# Reading an acidic, half-greasy surface: an antibody against a bacterial isochorismatase

A protein surface that is both negatively charged and greasy sets a binder a hard problem. Its acidic groups call for positive charge or hydrogen bonds, while the hydrophobic patches between them call for side chains that fill space without burying unmet polarity. The target here is the vibriobactin-specific isochorismatase from Rhodobacterales, and the chain shown may be only one domain of it. The binder is an antibody Fv, a heavy and a light variable domain.

Every structure and every gain or loss in binding described here is a computer prediction, and none has been checked by experiment.

Target sequence: MTGQLTLEIMRRDIAEALRMPPEEIADDNHLGDLGLDSVALMQLLMRWEELQPSIEPAHLYEAETLAEWWAIVQAGRA

Starting binder: VH: EVQLVESGGGLVQPGGSLRLSCAASGFTFSDFNMHWVRQAPGKGLEWVARIRTVANIINYADSVKGRFTISADTSKNTAYLQMNSLRAEDTAVYYCARTVKLGIRLFILYWGQGTLVTVSS VL: DIQMTQSPSSLSASVGDRVTITCRASQDISKTFAWYQQKPGKAPKLLIYSVDNLLSGVPSRFSGSGSGTDFTLTISSLQPEDFATYYCQQNRTSRYTFGQGTKVEIK

Predicted structure:
Amino acid sequence: MTGQLTLEIMRRDIAEALRMPPEEIADDNHLGDLGLDSVALMQLLMRWEELQPSIEPAHLYEAETLAEWWAIVQAGRA
Amino acid sequence: EVQLVESGGGLVQPGGSLRLSCAASGFTFSDFNMHWVRQAPGKGLEWVARIRTVANIINYADSVKGRFTISADTSKNTAYLQMNSLRAEDTAVYYCARTVKLGIRLFILYWGQGTLVTVSS
Amino acid sequence: DIQMTQSPSSLSASVGDRVTITCRASQDISKTFAWYQQKPGKAPKLLIYSVDNLLSGVPSRFSGSGSGTDFTLTISSLQPEDFATYYCQQNRTSRYTFGQGTKVEIK
């Protein structure tokens, strides 16, 4: 079944990991500049794969912005 | 192991077109960002374009935007650079390159041998 | 785009010399910065990432420092294989830019 993962779930999860309000995460911010580290990144990828098993974590690993992550998630649905 | 092999360079007249290829091996092509970086004879490095084949995410340097098109064929593990409206200042060795993630940031680690493009009348 | 300016453009040095190369970014790039080495006829090779992290296999005589706008590459005791051109690079944005290069030549 297609995933439960949405752009707003991803934004919320990133915001939680960074301890920021979701509205402060712009789609094109580099998440490392906002403070996302490698451990938090891997935890997010694992969580998102659990929510949407069709996700390939390797495809998301080199993306650096929420916009890029979302574009890759959407491409995997098509 | 990881290999990048450029081809398609040569002599072309101003206003002409040329297509470069970058055949990749030793890695899953769709997992990574692919780049073109050029170097004019006796000059420094200039980043040209990047593509992420998953979701077709593309960026260009201003100097080539509108004239060059980066693309890829994942079934052939090959990236391309279509160069149109070529100018003398496009004369350079063109490298294809691949990043790796080190920490939270991407760095170019793998480079091809380069292919020479000469734009001359 | 972020401009990267290297200094000097070239230098002459002897084996054993301490060599310092500087790079300045046109805006604050924190530590989103790398150094590359290129020998004639070869592709560039990554030496140092994120300002001061040596890539595996890079000799310890190489070191990097800086943050923000001013960055330095140091070779503590120059070896024959270190005669090359060195480039700085910013990776703050997806639109990478390189310095003009510093050629290190044998005196």

Numbering runs sequentially along each chain, not by an antibody scheme.

On the target, Asp33, Asp37, Glu62, Glu64 and Glu68 supply the negative charge, and Leu36, Leu41, Ala71 and Ile72 supply greasy surface. His30, His59 and Tyr61 add aromatic rings. In the starting model the heavy chain does most of the work. Its Arg50 forms a salt bridge with target Glu68, and its Arg105 forms one with target Asp33, which also pairs with light-chain Arg92. Heavy Ile104 sits among target Gly32, Leu36, Asp37 and Leu41, while heavy Val54 and Ala55 cover Ile72. This design is the first current lead.

## Step 1: heavy T99R

The first mutation, T99R, swaps a small polar residue in CDR-H3 for a long, positively charged one. It is predicted to bind more weakly, so the current lead stays. Heavy Thr99 hydrogen-bonds to target Glu62; the model cannot place Arg99 reliably. Opposite charge alone evidently does not rescue the swap, and the extra length may be hard to fit here.

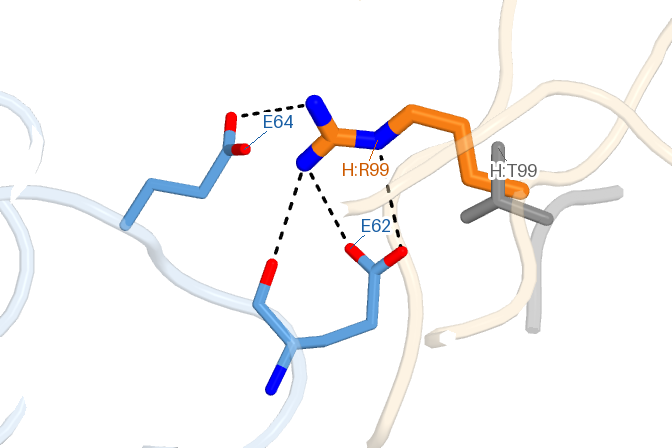
Close-up of heavy T99R near target Glu62 and Glu64, with the old side chain in gray, the new one in orange and the target's residues in blue. Each close-up shows one of several predicted models, with close polar atoms joined by dashes; some don't hold up in repeat predictions, and the text doesn't count them.

## Step 2: heavy K101F

K101F, also in CDR-H3, trades a charged, flexible side chain for an aromatic ring. The change is computed to be strongly unfavorable and is dropped. Lys101 lies against target Leu41 and Tyr61, its side chain hydrogen-bonds to the backbone of Tyr61, and its own backbone bonds to Glu62. No dependable position emerges for Phe101. A likely reason is that phenylalanine cannot replace the lysine's charge or its side-chain hydrogen bond.

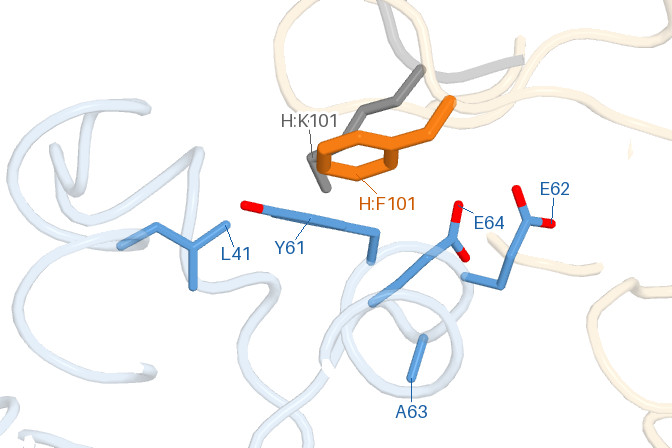
Close-up of heavy K101F with target Leu41, Tyr61, Glu62, Ala63 and Glu64.

## Step 3: heavy R105N

R105N shortens a CDR-H3 arginine to a neutral amide. The modelled interface deteriorates, and the current lead is kept. Arg105 contacts target His30, including by a hydrogen bond, and makes a salt bridge with Asp33. Asn105 retains only the hydrogen bond to His30. Losing the positive charge opposite Asp33 probably costs the most, though contacts from heavy Ser30, Thr99 and Ile104 also thin out.

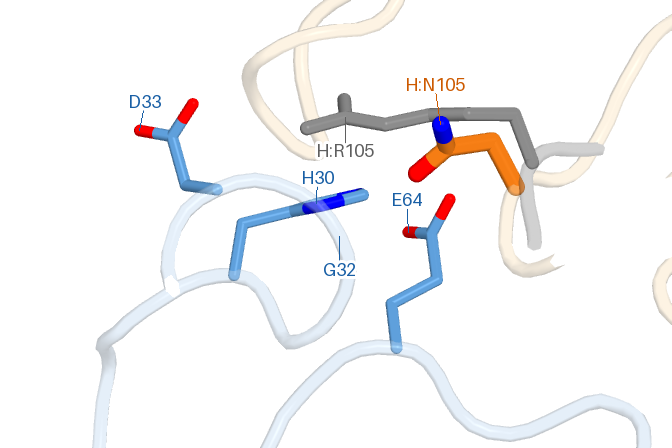
Close-up of heavy R105N with target His30, Gly32, Asp33 and Glu64.

## Step 4: heavy L106F

In L106F, a branched aliphatic side chain in CDR-H3 becomes a larger aromatic one. Binding is predicted to be far weaker, and the mutation is not kept. Leu106 rests against target Glu62 and Glu64, whereas the pose of Phe106 cannot be trusted. The added bulk may not fit, but the contacts themselves do not settle the cause.

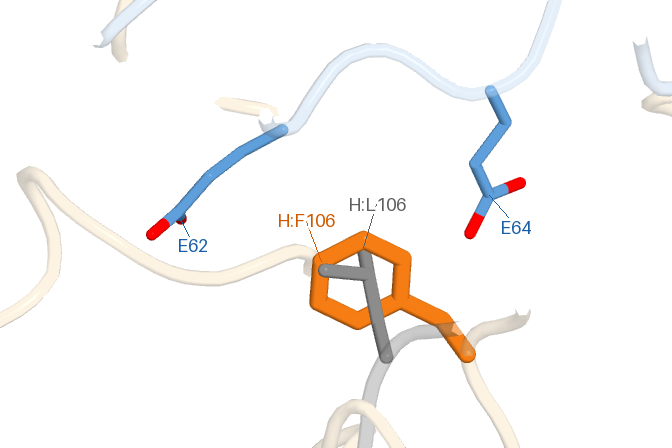
Close-up of heavy L106F with target Glu62 and Glu64.

## Step 5: heavy A55L and heavy I104V

Two mutations arrive together: A55L enlarges a small CDR-H2 residue, and I104V trims a hydrophobic one in CDR-H3. The pair is computed to be highly unfavorable, leaving the lead unchanged. Ala55 touches target Ala71 and Ile72; Ile104 fills the space around Gly32, Leu36, Asp37 and Leu41. Neither replacement is placed with confidence. Too much bulk at one site or too little at the other could be responsible, and this step cannot separate them.

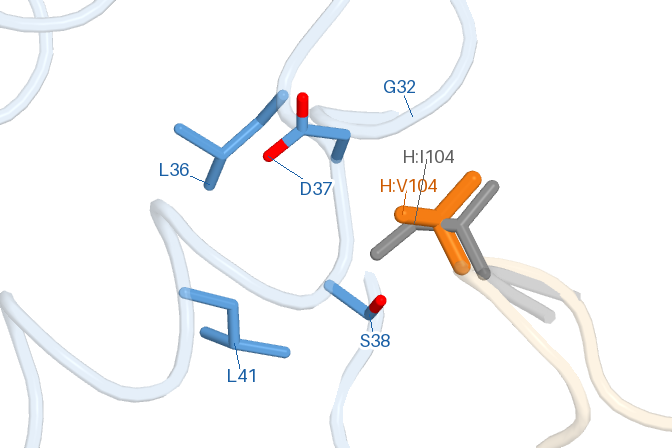
Close-up of heavy I104V with target Gly32, Leu36, Asp37, Ser38 and Leu41.

## Step 6: heavy F32L

F32L replaces an aromatic ring in CDR-H1 with a smaller aliphatic group. It is predicted to bind more weakly than the lead, which stands. Phe32 packs against target Glu62, and Leu32 finds no lasting partner on the target. Heavy Asp31 and Leu106 pick up new contacts with His59 and Glu64, but Thr99 loses its bond to Glu62. The missing ring is a plausible cause.

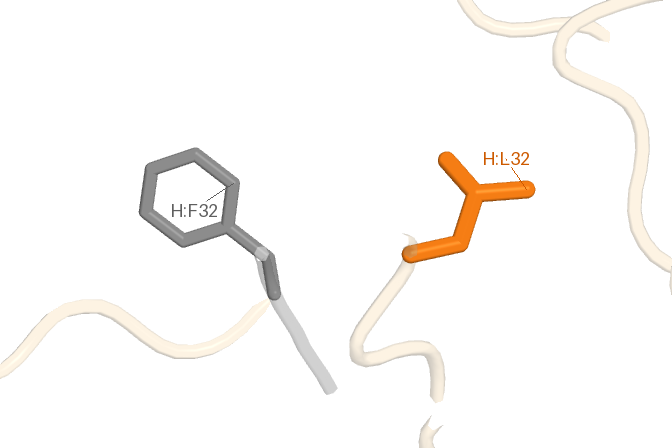
Close-up of heavy F32L, the old binder laid onto the new pose, with no target residue close enough to be drawn.

## Step 7: heavy F32M

F32M tests a longer, flexible hydrophobic side chain at the same CDR-H1 position. Again the modelled interface deteriorates, and the lead does not change. Met32 also loses the contact with target Glu62 that Phe32 makes. Around it, heavy Asp31 now comes near Glu62, negative beside negative, and heavy Arg52 no longer packs against His59. As with leucine, an aliphatic chain seems a poor stand-in for the ring.

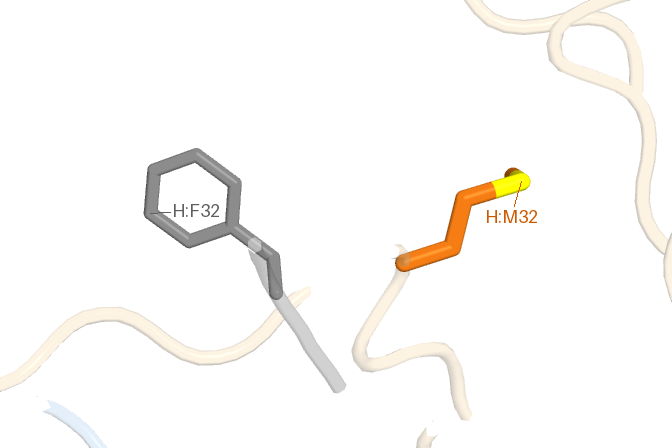
Close-up of heavy F32M, the old binder laid onto the new pose, with no target residue close enough to be drawn.

## Step 8: heavy N33Y

N33Y puts a large aromatic residue where CDR-H1 has a compact amide. This is computed to be unfavorable, so Asn33 remains. Asn33 hydrogen-bonds to target Glu62 through both its backbone and its side chain. Tyr33 bonds to Glu68 instead, and heavy Ile57 gains contact with Ile72. The new bond does not make up the difference, perhaps because so much larger a side chain disturbs its surroundings.

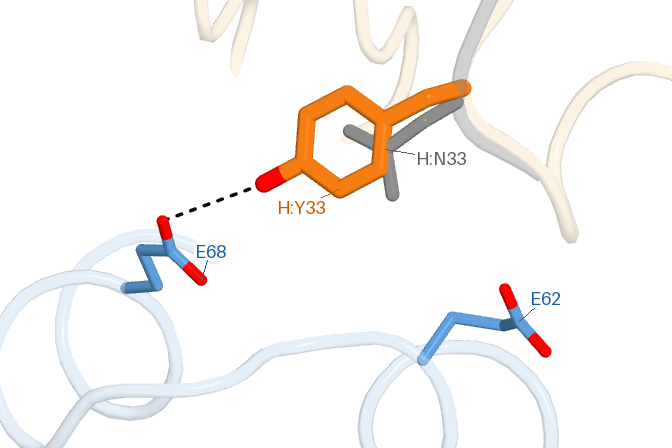
Close-up of heavy N33Y with target Glu62 and Glu68.

## Step 9: heavy F32V and heavy R105S

This step pairs F32V in CDR-H1 with R105S in CDR-H3. The double mutant is predicted to bind much more weakly and is set aside. Phe32 gives up its place against target Glu62, and Arg105 its links to His30 and Asp33; neither Val32 nor Ser105 has a reliable pose. Both changes shrink the side chain and one removes a charge, but their shares of the loss cannot be told apart.

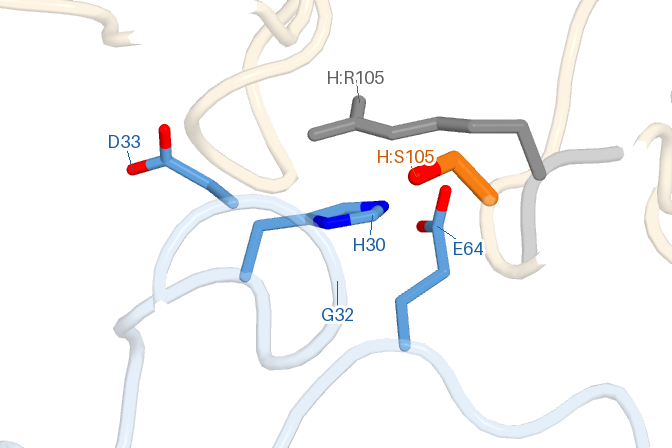
Close-up of heavy R105S with target His30, Gly32, Asp33 and Glu64.

## Step 10: heavy D31N

D31N turns a negatively charged CDR-H1 residue into its neutral counterpart of nearly the same size. The modelled interface improves, and this design becomes the current lead. The contacts barely register the change: Asp31 lies against target Ala58, and so does Asn31. The likeliest explanation is electrostatic, since a negative charge is removed beside an acidic surface.

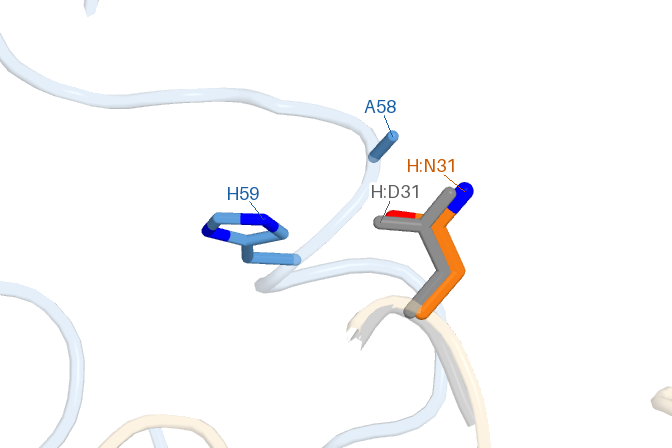
Close-up of heavy D31N with target Ala58 and His59.

## Step 11: heavy F32R

On the new lead, F32R places a positive charge in CDR-H1, facing target Glu62. It is nonetheless computed to be strongly unfavorable, and Phe32 stays. The ring's packing against Glu62 gives way to an arginine with no trustworthy position. Matching the charge of Glu62 is apparently not enough here, and the arginine, like the aliphatic residues tried before it, lacks an aromatic ring.

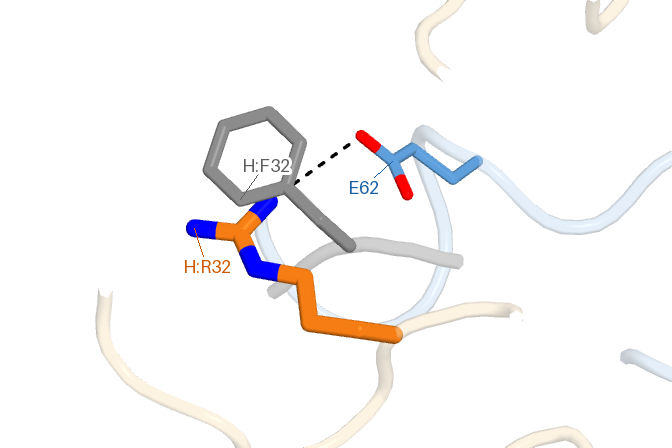
Close-up of heavy F32R with target Glu62.

## Step 12: heavy I104M

I104M exchanges a branched hydrophobic residue in CDR-H3 for a longer, more flexible one. Binding is predicted to be tighter, and the mutation joins D31N in the current lead. In the previous lead, Ile104 touches target Gly32, Asp37 and Leu41; Met104 keeps these and adds Leu36. Its extra reach over greasy surface probably helps, even though heavy Gly103 loses its backbone hydrogen bond to Ser38.

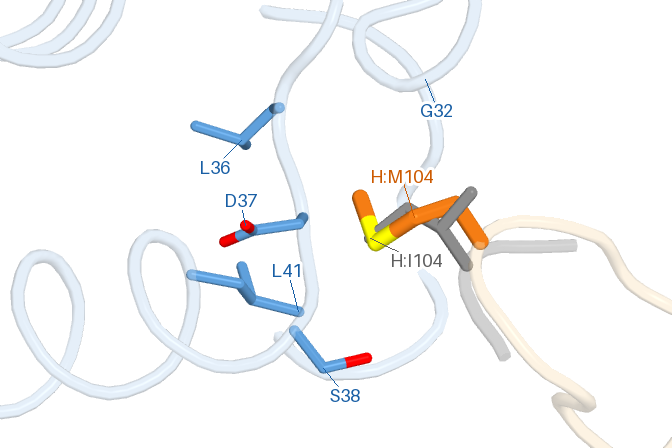
Close-up of heavy I104M with target Gly32, Leu36, Asp37, Ser38 and Leu41.

## Step 13: heavy R52Y

R52Y replaces a CDR-H2 arginine with tyrosine. The result is predicted to be about level with the lead, so the mutation is not adopted. Arg52 hydrogen-bonds to the backbone of target His59 and rests on Ile72. Tyr52 keeps both and reaches further, to Glu62 and Ala63. Heavy Ser30 and Ile57 lose packing in exchange, which may offset the gain.

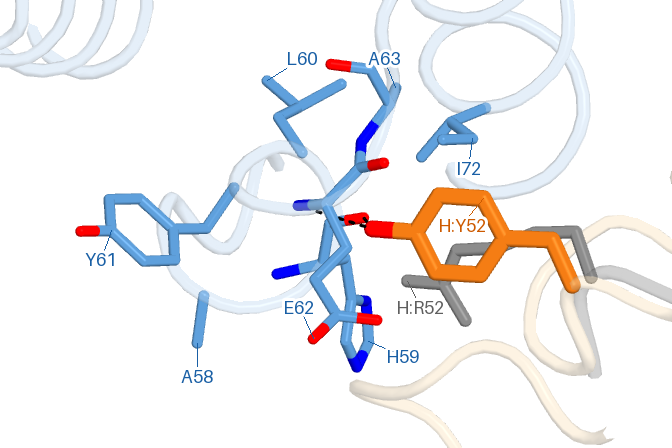
Close-up of heavy R52Y with target Ala58, His59, Leu60, Tyr61, Glu62, Ala63 and Ile72.

## Step 14: heavy F32H and heavy T53S

F32H gives CDR-H1 a smaller, polar aromatic ring, while T53S trims a small residue in CDR-H2. Together they are computed to be favorable, and both enter the current lead. His32 still packs against target Glu62 and now hydrogen-bonds to it as well. Residue 53 has no steady target contact before or after. The histidine is the more visible candidate for the gain, though the pair was not separated, and heavy Asn33 loses its own bonds to Glu62.

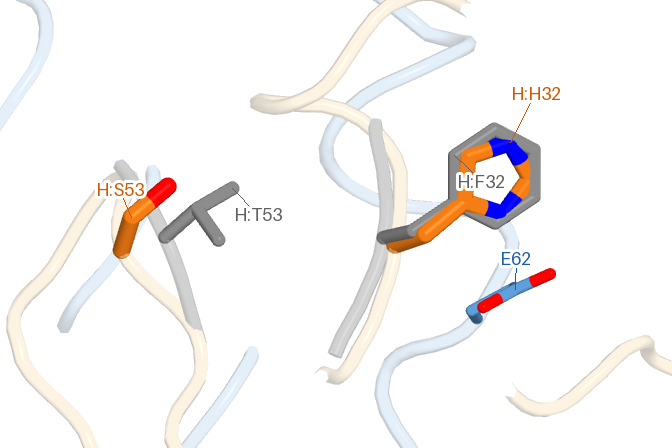
Close-up of heavy F32H and heavy T53S with target Glu62.

## Step 15: heavy I57N

I57N puts a polar amide in place of a hydrophobic CDR-H2 side chain. The modelled interface deteriorates badly, and Ile57 is retained. Ile57 packs against target Glu68, near Ala71 and Ile72, whereas Asn57 cannot be positioned with confidence. Loss of hydrophobic character is the probable reason.

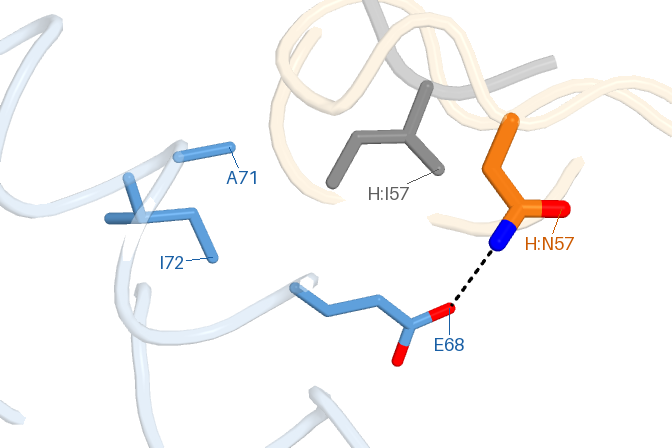
Close-up of heavy I57N with target Glu68, Ala71 and Ile72.

## Step 16: heavy R105H and light I29V

R105H returns to the CDR-H3 arginine, accompanied by the conservative I29V in light-chain CDR-L1. The combination is predicted to bind more weakly, and neither mutation is kept. His105 still packs against target His30 and hydrogen-bonds to Asp33, but the salt bridge is gone. Light residue 29 touches nothing on the target in either form, while light Ser30 gains a bond to Asp33. Weaker positive charge at heavy 105 is a reasonable suspect, not a proven one.

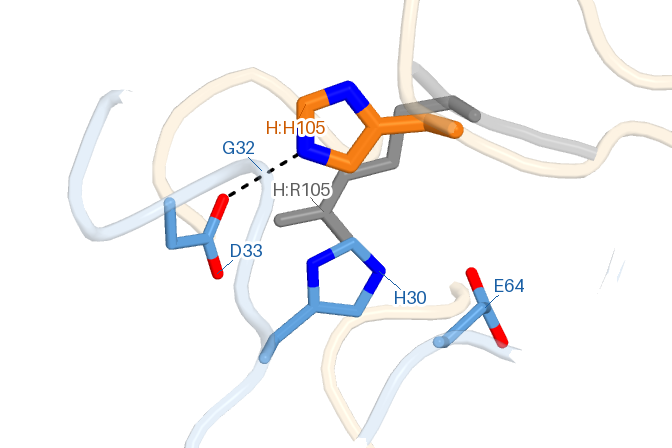
Close-up of heavy R105H with target His30, Gly32, Asp33 and Glu64.

## Step 17: heavy V54S

V54S makes a CDR-H2 side chain smaller and polar. It is computed to be highly unfavorable, and the lead keeps Val54. The valine bridges target His59 and Ile72; Ser54 holds on to His59 but loses Ile72. Giving up hydrophobic contact there plausibly explains the drop, despite new packing between heavy Ser30 and His59.

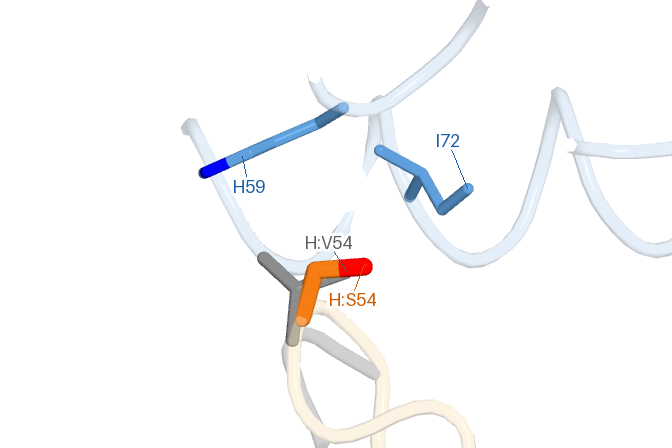
Close-up of heavy V54S with target His59 and Ile72.

## The final design

The best design is the lead from step 14, carrying heavy D31N, F32H, T53S and I104M. It is predicted to bind far more tightly than the starting antibody, and its modelled interface is confident.

Final binder: VH: EVQLVESGGGLVQPGGSLRLSCAASGFTFSNHNMHWVRQAPGKGLEWVARIRSVANIINYADSVKGRFTISADTSKNTAYLQMNSLRAEDTAVYYCARTVKLGMRLFILYWGQGTLVTVSS VL: DIQMTQSPSSLSASVGDRVTITCRASQDISKTFAWYQQKPGKAPKLLIYSVDNLLSGVPSRFSGSGSGTDFTLTISSLQPEDFATYYCQQNRTSRYTFGQGTKVEIK

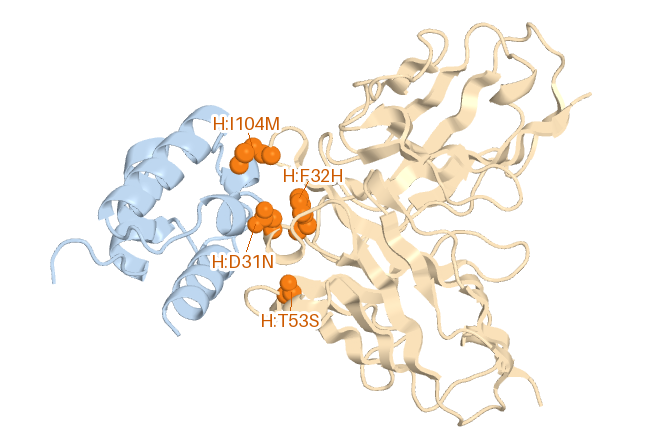
The whole final complex, with the target in pale blue, the binder in pale orange and the side chains that differ from the start as orange spheres.

## What this target wants from a binder

The predictions favor a heavy chain that treats the acidic and greasy parts of the site differently. Opposite target Asp33 and His30, heavy 105 should stay arginine: asparagine alone does worse, and serine and histidine fail in company with other mutations. Lysine is preferred over phenylalanine at heavy 101, where it reaches the backbone of Tyr61. Light Arg92 and heavy Arg50 also form salt bridges in the final model, but neither was tested.

Positive charge is not a cure-all near Glu62. Arginine does poorly at heavy 99 and 32. Position 32 appears to want an aromatic ring, with histidine promising but tested only alongside T53S. At heavy 31, neutral asparagine is favored over aspartate.

The greasy surface calls for hydrophobic side chains of the right size. Methionine suits heavy 104, among Gly32, Leu36, Asp37 and Leu41. Valine at 54 and isoleucine at 57 should not be made polar. Leucine is favored over phenylalanine at 106, and asparagine over tyrosine at 33. Alanine at 55 is best left alone, although its enlargement was tried only together with I104V. Heavy 52 is more tolerant, with arginine and tyrosine predicted to be about equal.

The broader lesson is to match charge where a side chain can make a defined contact, keep hydrophobic residues over the greasy patch, and avoid both stray negative charge and unneeded bulk.